The target is a metalloregulator ArsR/SmtB family transcription factor from Tissierellales.

Target sequence: MIEKDNIKTFKALSDNNRIKILYLLKEEKSTFKNIESNLELTQPTISHHIKILKEAGLIVEEKQGKYKCYSINKLQVELVGEYIQSLSK

Starting nanobody, numbered sequentially along the chain: QVQLVESGGGSVQAGGSLRLSCAASGVTGELKAMGWFRQAPGKQREFVAAITVSDGSTYYADSVKGRFTITRDNAKNTMYLQMDSLKPEDTAVYYCNALVQLDDTSYGEYWGQGTQVTVSS

The predicted pose of the binder on its target:
């Protein structure tokens, strides 16, 4: 069960555009519009990447007023990092 | 709405011990993991420890390994952090954190308000 959760997360990380999205969100929360403005991709393609990241628990969607904002899920990122590091011990 | 309430913070001399608690309430999805982060004044919030719900696996930052122990009471949705051999550099506000799977397509991340831990030399 934990192993399956980790596989989903690793698959979500295996894409250049999804890494770019995560790097944008590292600085601060961001709206869909702001994410879109930093990528040369179609709106449906960006929406697909966001869905994959959300389903893996790597980002959190939050309503802030009338807008949806995205941010990195810090605990999930820490858990993935600790798992990876454990492989070198 | 998910609420996390920390308790057990306080002041202690170096070498001493403290036990933090975090009680989770209002969880409407699947609680996947709970953890502790800390933030000293003027520094970035840093990971301390985490425990997964499914198998109770524990993870620790290198700076606290061997001194801190995270445990969880499954029946109460309460997590504990036993902090032994405390050092002045452990002084920080400690935040409880929870990862909740809300449905097949989304997760929530929730934070407590924080509890102050002060270790004097």
């Amino acid at each position: 069960m934990i192993e399956k959760d980790n596989i989903k997360t690793f698959k979500a990380l295996s894409d250049n555009n999804r890494i770019k999205i995560l790097y944008l969100l590292k600085e601060e929360k961001s709206t869909f519009k702001n994410i879109e403005s930093n990528l040369e991709l179609t709106q449906p393609t960006i929406s697909h990447h966001i869905k994959i990241l959300k389903e893996a628990g790597l980002i959190v969607e939050e309503k802030q007023g009338k807008y949806k904002c995205y941010s990195i899920n810090k605990l999930q990122v820490e858990l993935v990092g600790e798992y990876i590091q454990s492989l070198s011990k | 709405q998910v609420q996390l309430v920390e308790s057990g913070g306080g002041s202690v001399q170096a070498g001493g011990s403290l036990r933090l608690s975090c009680a989770a309430s209002g969880v409407t999805g699947e609680l996947k993991a709970m953890g502790w982060f800390r933030q000293a004044p003027g520094k970035q919030r840093e990971f301390v420890a985490a425990i997964t719900v499914s198998d109770g696996s524990t993870y620790y930052a290198d700076s606290v390994k061997g001194r801190f122990t995270i445990t969880r009471d499954n029946a109460k949705n309460t997590m504990y952090l036993q902090m032994d051999s405390l050092k002045p550099e452990d002084t920080a506000v400690y935040y409880c954190n929870a990862l909740v799977q809300l449905d097949d397509t989304s997760y929530g991340e929730y934070w407590g308000q924080g509890t102050q831990v002060t270790v004097s030399s």

None of these binders has been made or tested, so all structures and binding effects are predictions.

## Mutant 1: position 107

Following the replacement of tyrosine 107 to tryptophan, the binder is predicted to bind about as strongly as before. In the starting design, our first baseline, this CDR3 tyrosine rests against Gly57 in a target loop. Tryptophan keeps that contact, reaches the target's Ala56 and hydrogen-bonds to the backbone of Glu55. These extra contacts bring no clear gain, so Tyr107 stays.

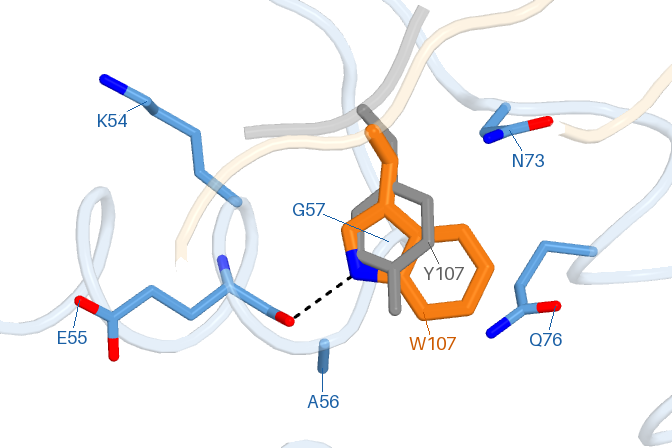
Tyrosine 107 to tryptophan near Glu55, Ala56 and Gly57, with the old side chain gray, the new one orange and target residues blue. Dashes in these pictures mark polar contacts in a single prediction; the text follows the consensus of the predictions, so the two can differ.

## Mutant 2: position 107

Tyrosine 107 to alanine is worth a look, because it greatly impairs predicted binding. The mutant cannot be placed reliably on the target, so its contacts are unknown. The target's Gly57 has no side chain, which leaves backbone exposed for a flat ring to cover, and alanine is probably too small to do so. We keep the tyrosine.

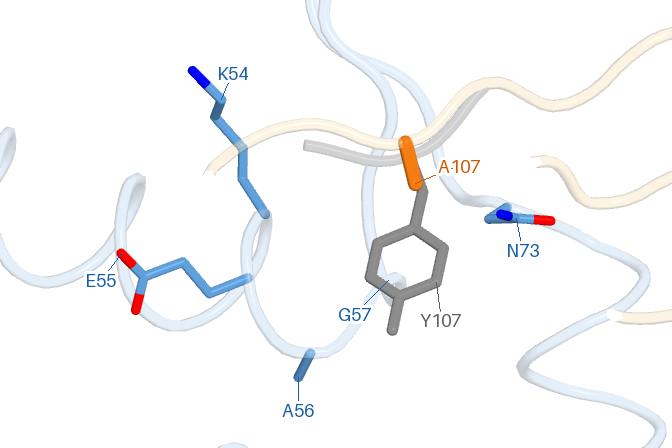
Tyrosine 107 to alanine near target Ala56 and Gly57, with the mutant laid onto the baseline's pose.

## Mutant 3: position 99

It seems that leucine 99 to proline, placed in the baseline, is unfavorable to predicted binding. Leu99, in CDR3, lies against the target's Gln76, while the mutant's position on the target is uncertain. Proline restricts the backbone and removes an amide hydrogen, either of which could disturb the loop. The baseline is unchanged.

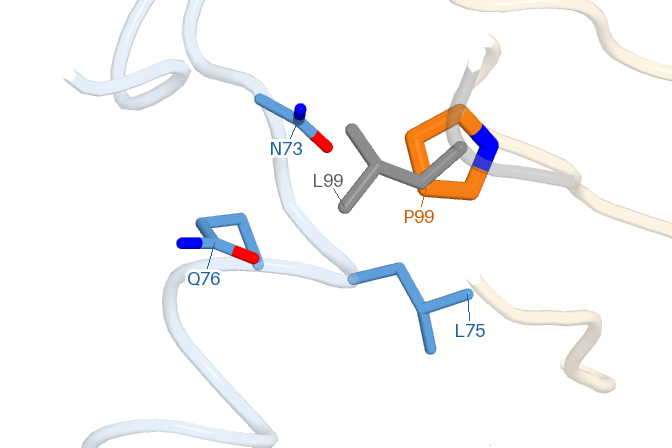
Leucine 99 to proline beside target Asn73, Leu75 and Gln76.

## Mutant 4: positions 99 and 100

With leucine 99 to proline and valine 100 to isoleucine together, the binder's modelled hold on the target is weaker. Val100, also in CDR3, has no consistent target contact, and again no dependable pose emerges. Proline is unfavorable alone, so we learn only that isoleucine does not rescue it. Neither replacement is kept.

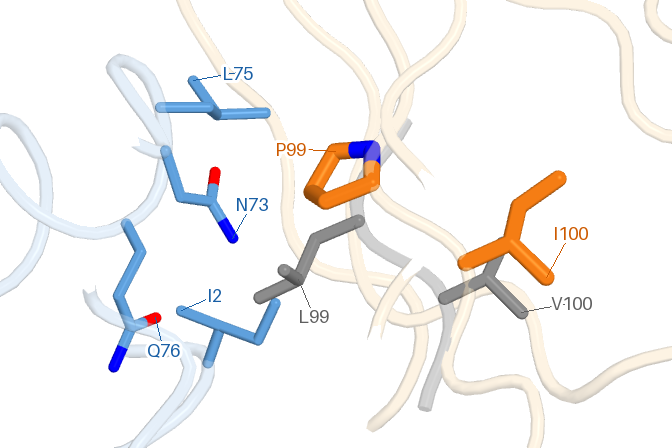
Leucine 99 to proline and valine 100 to isoleucine, with target Ile2, Asn73, Leu75 and Gln76.

## Mutant 5: position 107

The change of tyrosine 107 to valine hurts predicted binding. The way this mutant sits on the target is unresolved. Valine is hydrophobic, but short and branched. Taken with alanine and tryptophan, it suggests that covering the target's Gly57 takes a broad aromatic face. Tyr107 remains.

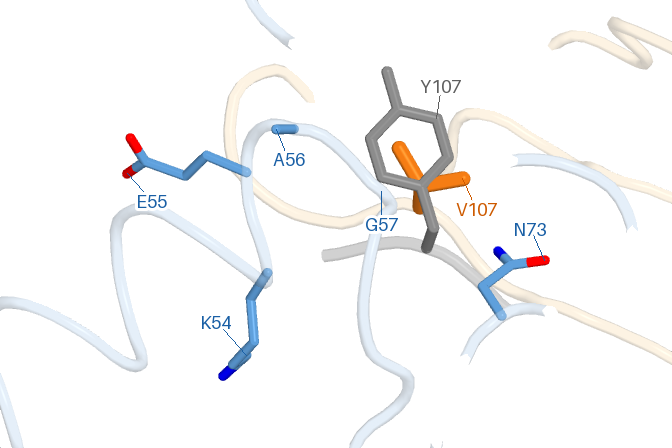
Tyrosine 107 to valine near target Glu55, Ala56 and Gly57.

## Mutant 6: positions 55 and 108

Following the replacements of aspartate 55 to glutamate and glycine 108 to asparagine, the binder is expected to bind more weakly. In the baseline, Asp55 in CDR2 contacts the target's Ile2, and Gly108 in CDR3 just grazes Val60 and Asn73. Both replacements add bulk, but with no trustworthy pose and no separate test, we cannot blame either one. Both are dropped.

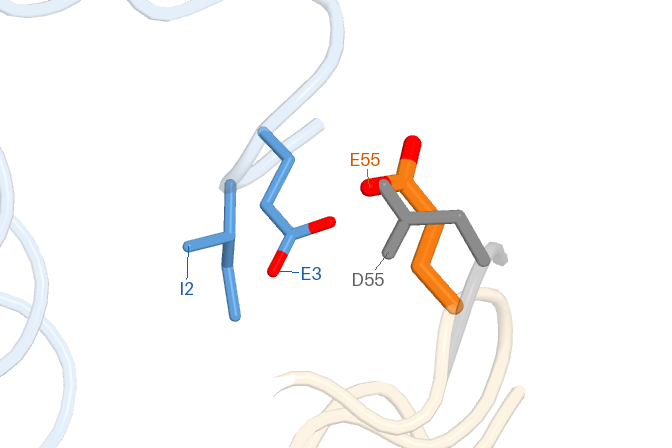
Aspartate 55 to glutamate near target Ile2 and Glu3.

## Mutant 7: positions 33 and 59

The pairing of alanine 33 to aspartate with tyrosine 59 to glutamate deserves attention, because it severely impairs predicted binding. Ala33 in CDR1 lightly touches the target's Leu75 and Leu79, and Tyr59 in CDR2 lies against Leu79 and Glu82. The mutant has no reliable pose. Placing carboxylates beside leucines is generally costly, and the target's Glu82 could also repel the new glutamate, though the two replacements cannot be judged separately. Neither is carried forward.

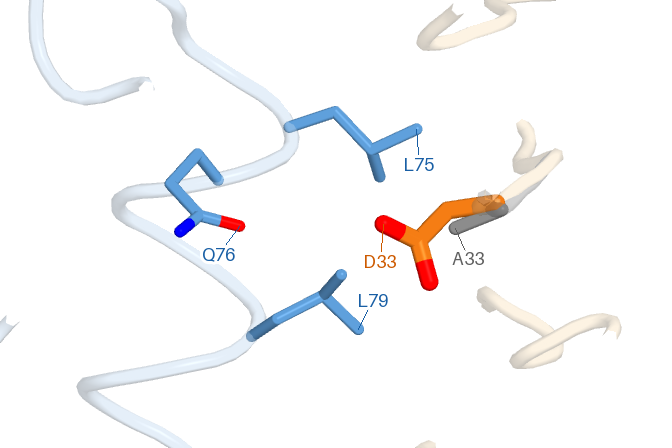
Alanine 33 to aspartate near target Leu75 and Leu79, with the mutant laid onto the baseline's pose.

## Mutant 8: position 99

Leucine 99 to serine appears favorable to predicted binding. Where leucine leans on the target's Gln76, serine forms a hydrogen bond to Asn73. Both target residues carry amides, so a small hydroxyl plausibly suits them better than a hydrocarbon does. The gain comes even though the binder's Thr105 loses its contact with the target's Glu55. This mutant becomes the baseline.

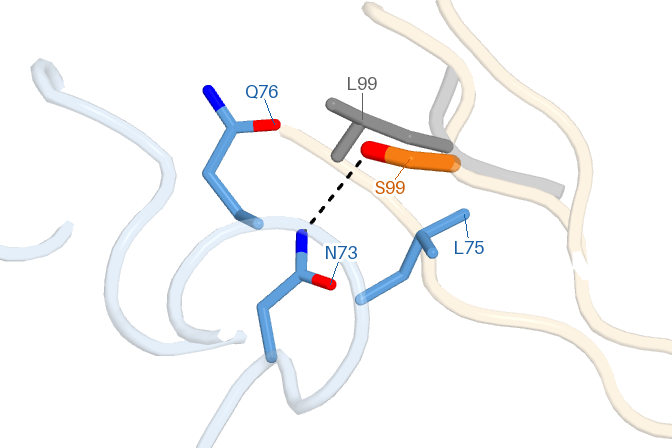
Leucine 99 to serine beside target Asn73, Leu75 and Gln76.

## Mutant 9: position 99

In the serine 99 to tyrosine mutant, the binder's predicted grip is weaker. Tyrosine spreads across the target's Asn73, Leu75 and Gln76 but loses the hydrogen bond to Asn73. Its hydroxyl sits much farther from the backbone than serine's, and the added surface apparently does not repay the lost bond. Ser99 stays.

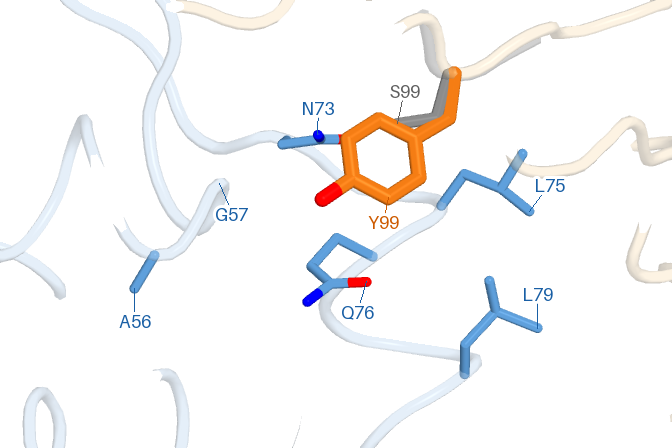
Serine 99 to tyrosine among target Asn73, Leu75 and Gln76.

## Mutant 10: position 106

The change of serine 106 to glutamine helps predicted binding. This CDR3 serine only brushes the target's Lys54, and glutamine brushes both Lys54 and Glu61. A longer polar side chain is reasonable near charged residues, but such faint contacts do not explain the gain. Gln106 joins Ser99 in the baseline.

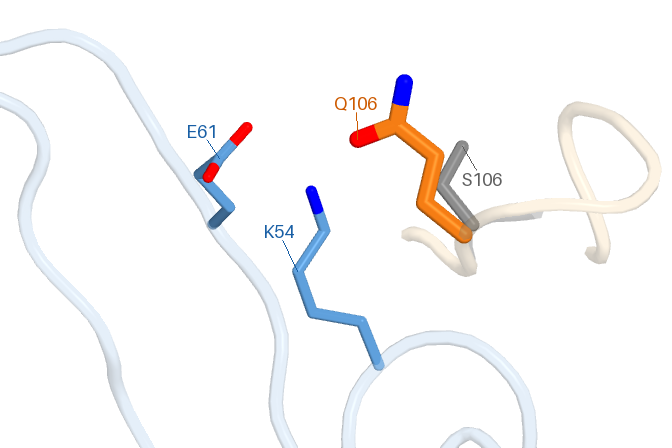
Serine 106 to glutamine near target Lys54 and Glu61.

## Mutant 11: position 104

After the replacement of aspartate 104 to phenylalanine, the binder is predicted to bind about as well as before. Either side chain at this CDR3 position makes only glancing contact with the target's Lys8 and Glu55. That an acid and an aromatic ring serve equally suggests the position contributes little to the interface. We retain Asp104.

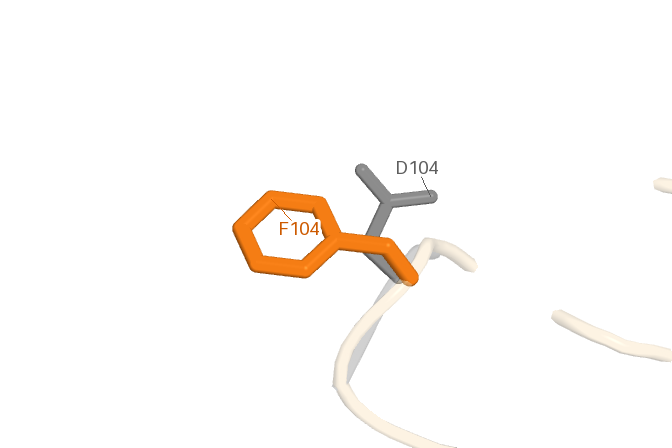
Aspartate 104 to phenylalanine, with no target residue close enough to be drawn.

## Mutant 12: position 33

Alanine 33 to serine is worth noting, because it scarcely moves predicted binding. In the current baseline, Ala33 sits against the target's Leu75, whereas serine makes light contact with Leu75 and Leu79. A small, uncharged residue seems acceptable here even if polar, although the leucine side chains offer its hydroxyl no partner. Ala33 stays.

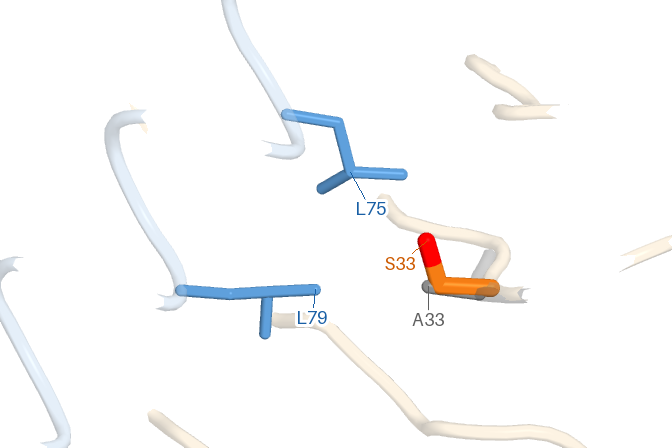
Alanine 33 to serine beside target Leu75 and Leu79.

## Mutant 13: position 109

It seems that glutamate 109 to isoleucine is unfavorable to modelled binding. Glu109, in CDR3, lies along the target's Asn73 and Lys74 and hydrogen-bonds to the backbone of Lys74 and Leu75. Isoleucine contacts Val60 and Asn73, but its side chain cannot form hydrogen bonds. The binder's framework Trp111 also loses contact with Lys74. The target backbone here probably needs a polar partner, and the replacement is dropped.

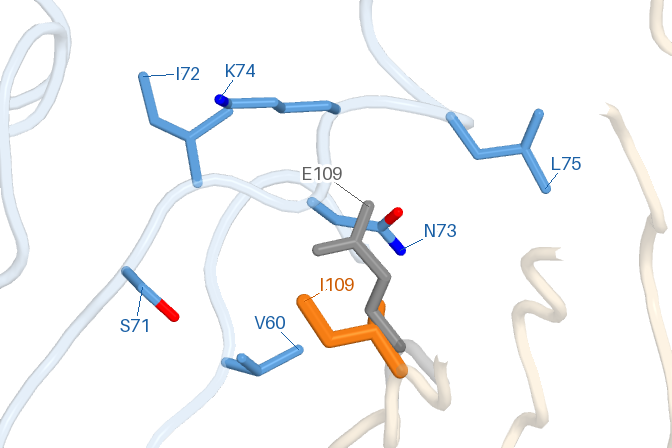
Glutamate 109 to isoleucine near target Val60, Asn73, Lys74 and Leu75.

## Mutant 14: position 32

In the lysine 32 to leucine mutant, the binder's computed hold on the target is far weaker. In the baseline, this CDR1 lysine forms a salt bridge with Asp5 near the target's N-terminus. Leucine has no charge and merely skims the target's Glu3. Losing the charge pair in this acidic stretch is the likely cause, and Lys32 is retained.

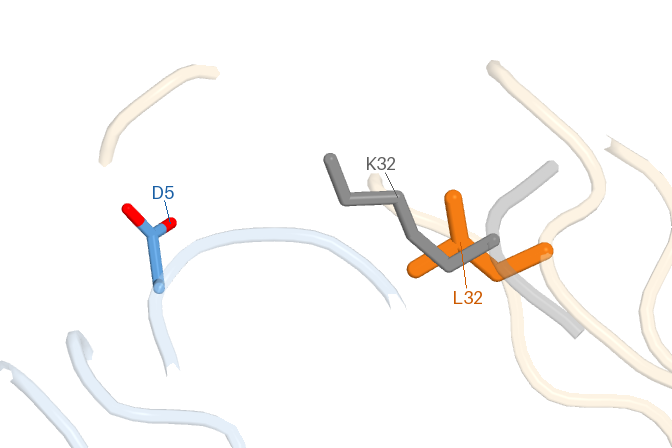
Lysine 32 to leucine near target Asp5.

## Mutant 15: positions 54 and 109

The combined change of serine 54 to glycine and glutamate 109 to glutamine helps predicted binding. Position 54, in CDR2, has no lasting target contact with either residue. Gln109 lies against the target's Val60 and Asn73, and its backbone partners are Ile72 and Lys74, where glutamate's are Lys74 and Leu75.

An amide can both donate and accept hydrogen bonds, which may suit this stretch of backbone. Isoleucine reaches Val60 and Asn73 too, yet fares poorly without such bonds. Still, glycine could be helping through the shape of CDR2, so neither replacement can take sole credit. Both enter the baseline.

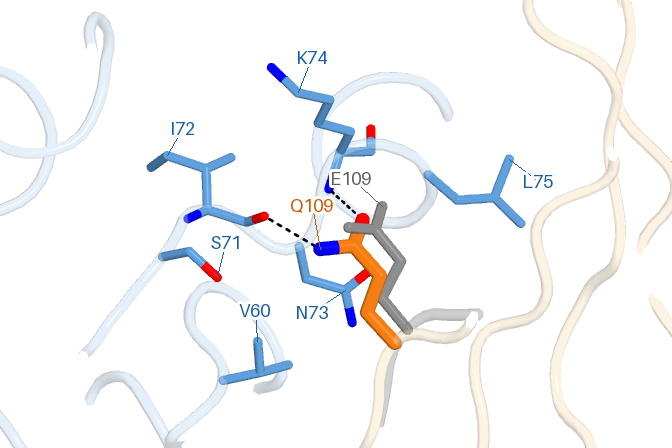
Glutamate 109 to glutamine near target Val60, Ile72, Asn73 and Lys74.

## Mutant 16: position 97

Following the replacement of asparagine 97 to leucine, the binder is predicted to bind more weakly. Both residues, at the base of CDR3, contact the target's Leu75, so leucine might seem a natural match. However, the binder's framework Phe37 loses its own contact with Leu75, perhaps because the new side chain crowds it out. Asn97 stays.

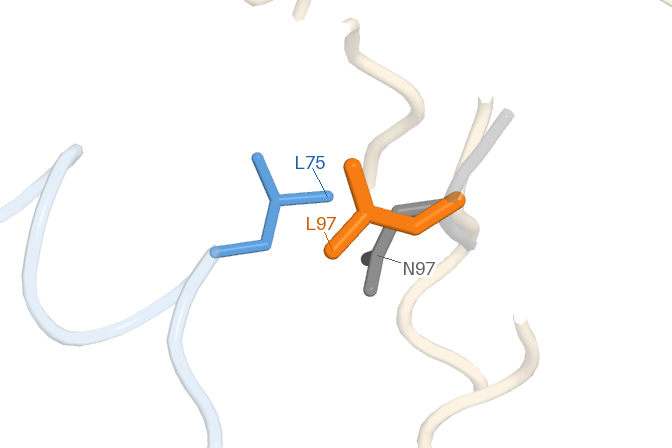
Asparagine 97 to leucine beside target Leu75.

## Mutant 17: position 108

Glycine 108 to valine merits a look, because it impairs predicted binding. Both residues only graze the target's Val60, so the contacts do not account for the loss. Glycine may allow a CDR3 backbone shape that branched valine resists. We keep Gly108.

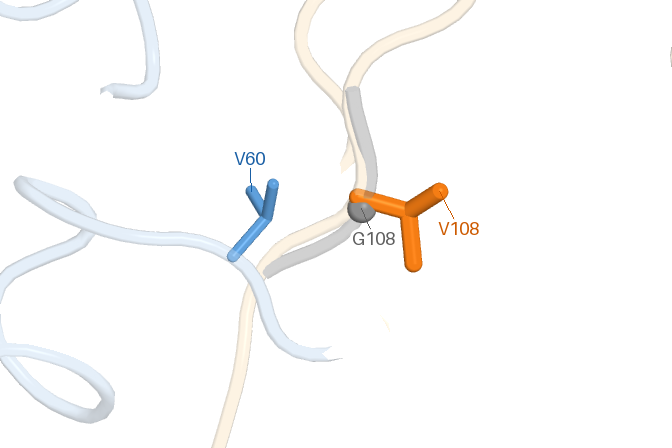
Glycine 108 to valine near target Val60.

## Mutant 18: position 99

Serine 99 to glycine, placed in the baseline, appears highly unfavorable to predicted binding. By now Ser99 hydrogen-bonds to both Asn73 and Gln76 of the target and nestles against Gln76. With glycine, the binder adopts a different pose, in which position 99 is only in faint contact with the target's Thr45. Smallness alone is therefore not enough, and the hydroxyl probably helps fix the pose. Ser99 stays.

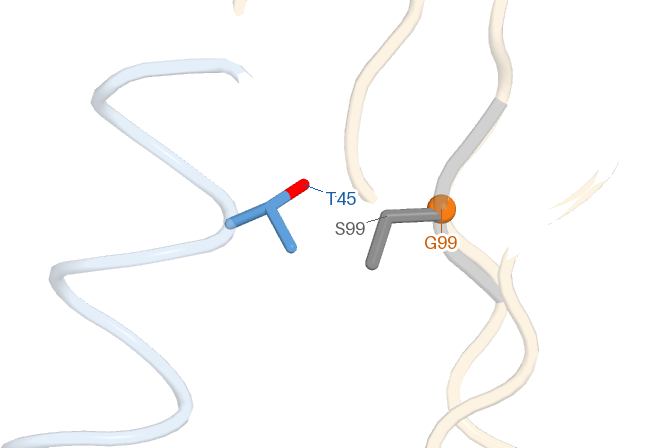
Serine 99 to glycine near target Thr45, with the baseline binder laid onto the new pose.

## The final design and what the target wants

The best design is mutant 15, which carries serine 54 to glycine, leucine 99 to serine, serine 106 to glutamine and glutamate 109 to glutamine. It is predicted to bind far better than the starting design, with moderate confidence in its modelled interface.

Final sequence: QVQLVESGGGSVQAGGSLRLSCAASGVTGELKAMGWFRQAPGKQREFVAAITVGDGSTYYADSVKGRFTITRDNAKNTMYLQMDSLKPEDTAVYYCNASVQLDDTQYGQYWGQGTQVTVSS

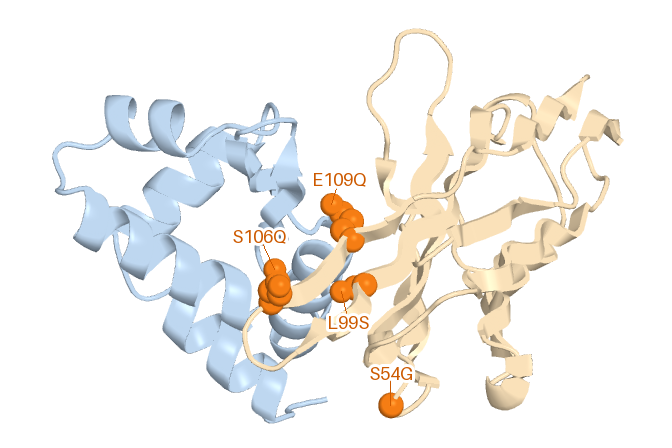
The whole final complex, with the target pale blue, the binder pale orange and side chains that differ from the start as orange spheres.

The interface centers on the target's Asn73 and the helix running from Lys74 to Glu82. The binder covers that helix with Phe37, Phe47, Tyr59 and Trp111, assisted by Ala33, Thr52 and Asn97. These aromatic residues are never replaced on their own, so their role is inferred from their contacts.

Around the start of the helix, the predictions favor well-placed polar groups on the binder: a serine at 99 for the target's Asn73 and Gln76, and a hydrogen-bonding side chain at 109 for the nearby backbone. Glutamine fills the latter role, though its gain is seen only together with Gly54. Farther out, they favor a large aromatic at 107 over the target's Gly57 and a positive charge at 32 opposite Asp5. They also prefer Gln106, Gly108 and Asn97 to the alternatives tried, while position 104 and a small neutral residue at 33 allow some freedom.

The predictions argue against shrinking 107, putting proline, glycine or a bulky side chain at 99, and placing acids at both 33 and 59. Above all, they discourage trading the polar residues at 32, 97, 99 and 109 for hydrophobic ones, even where the new side chain touches more of the target.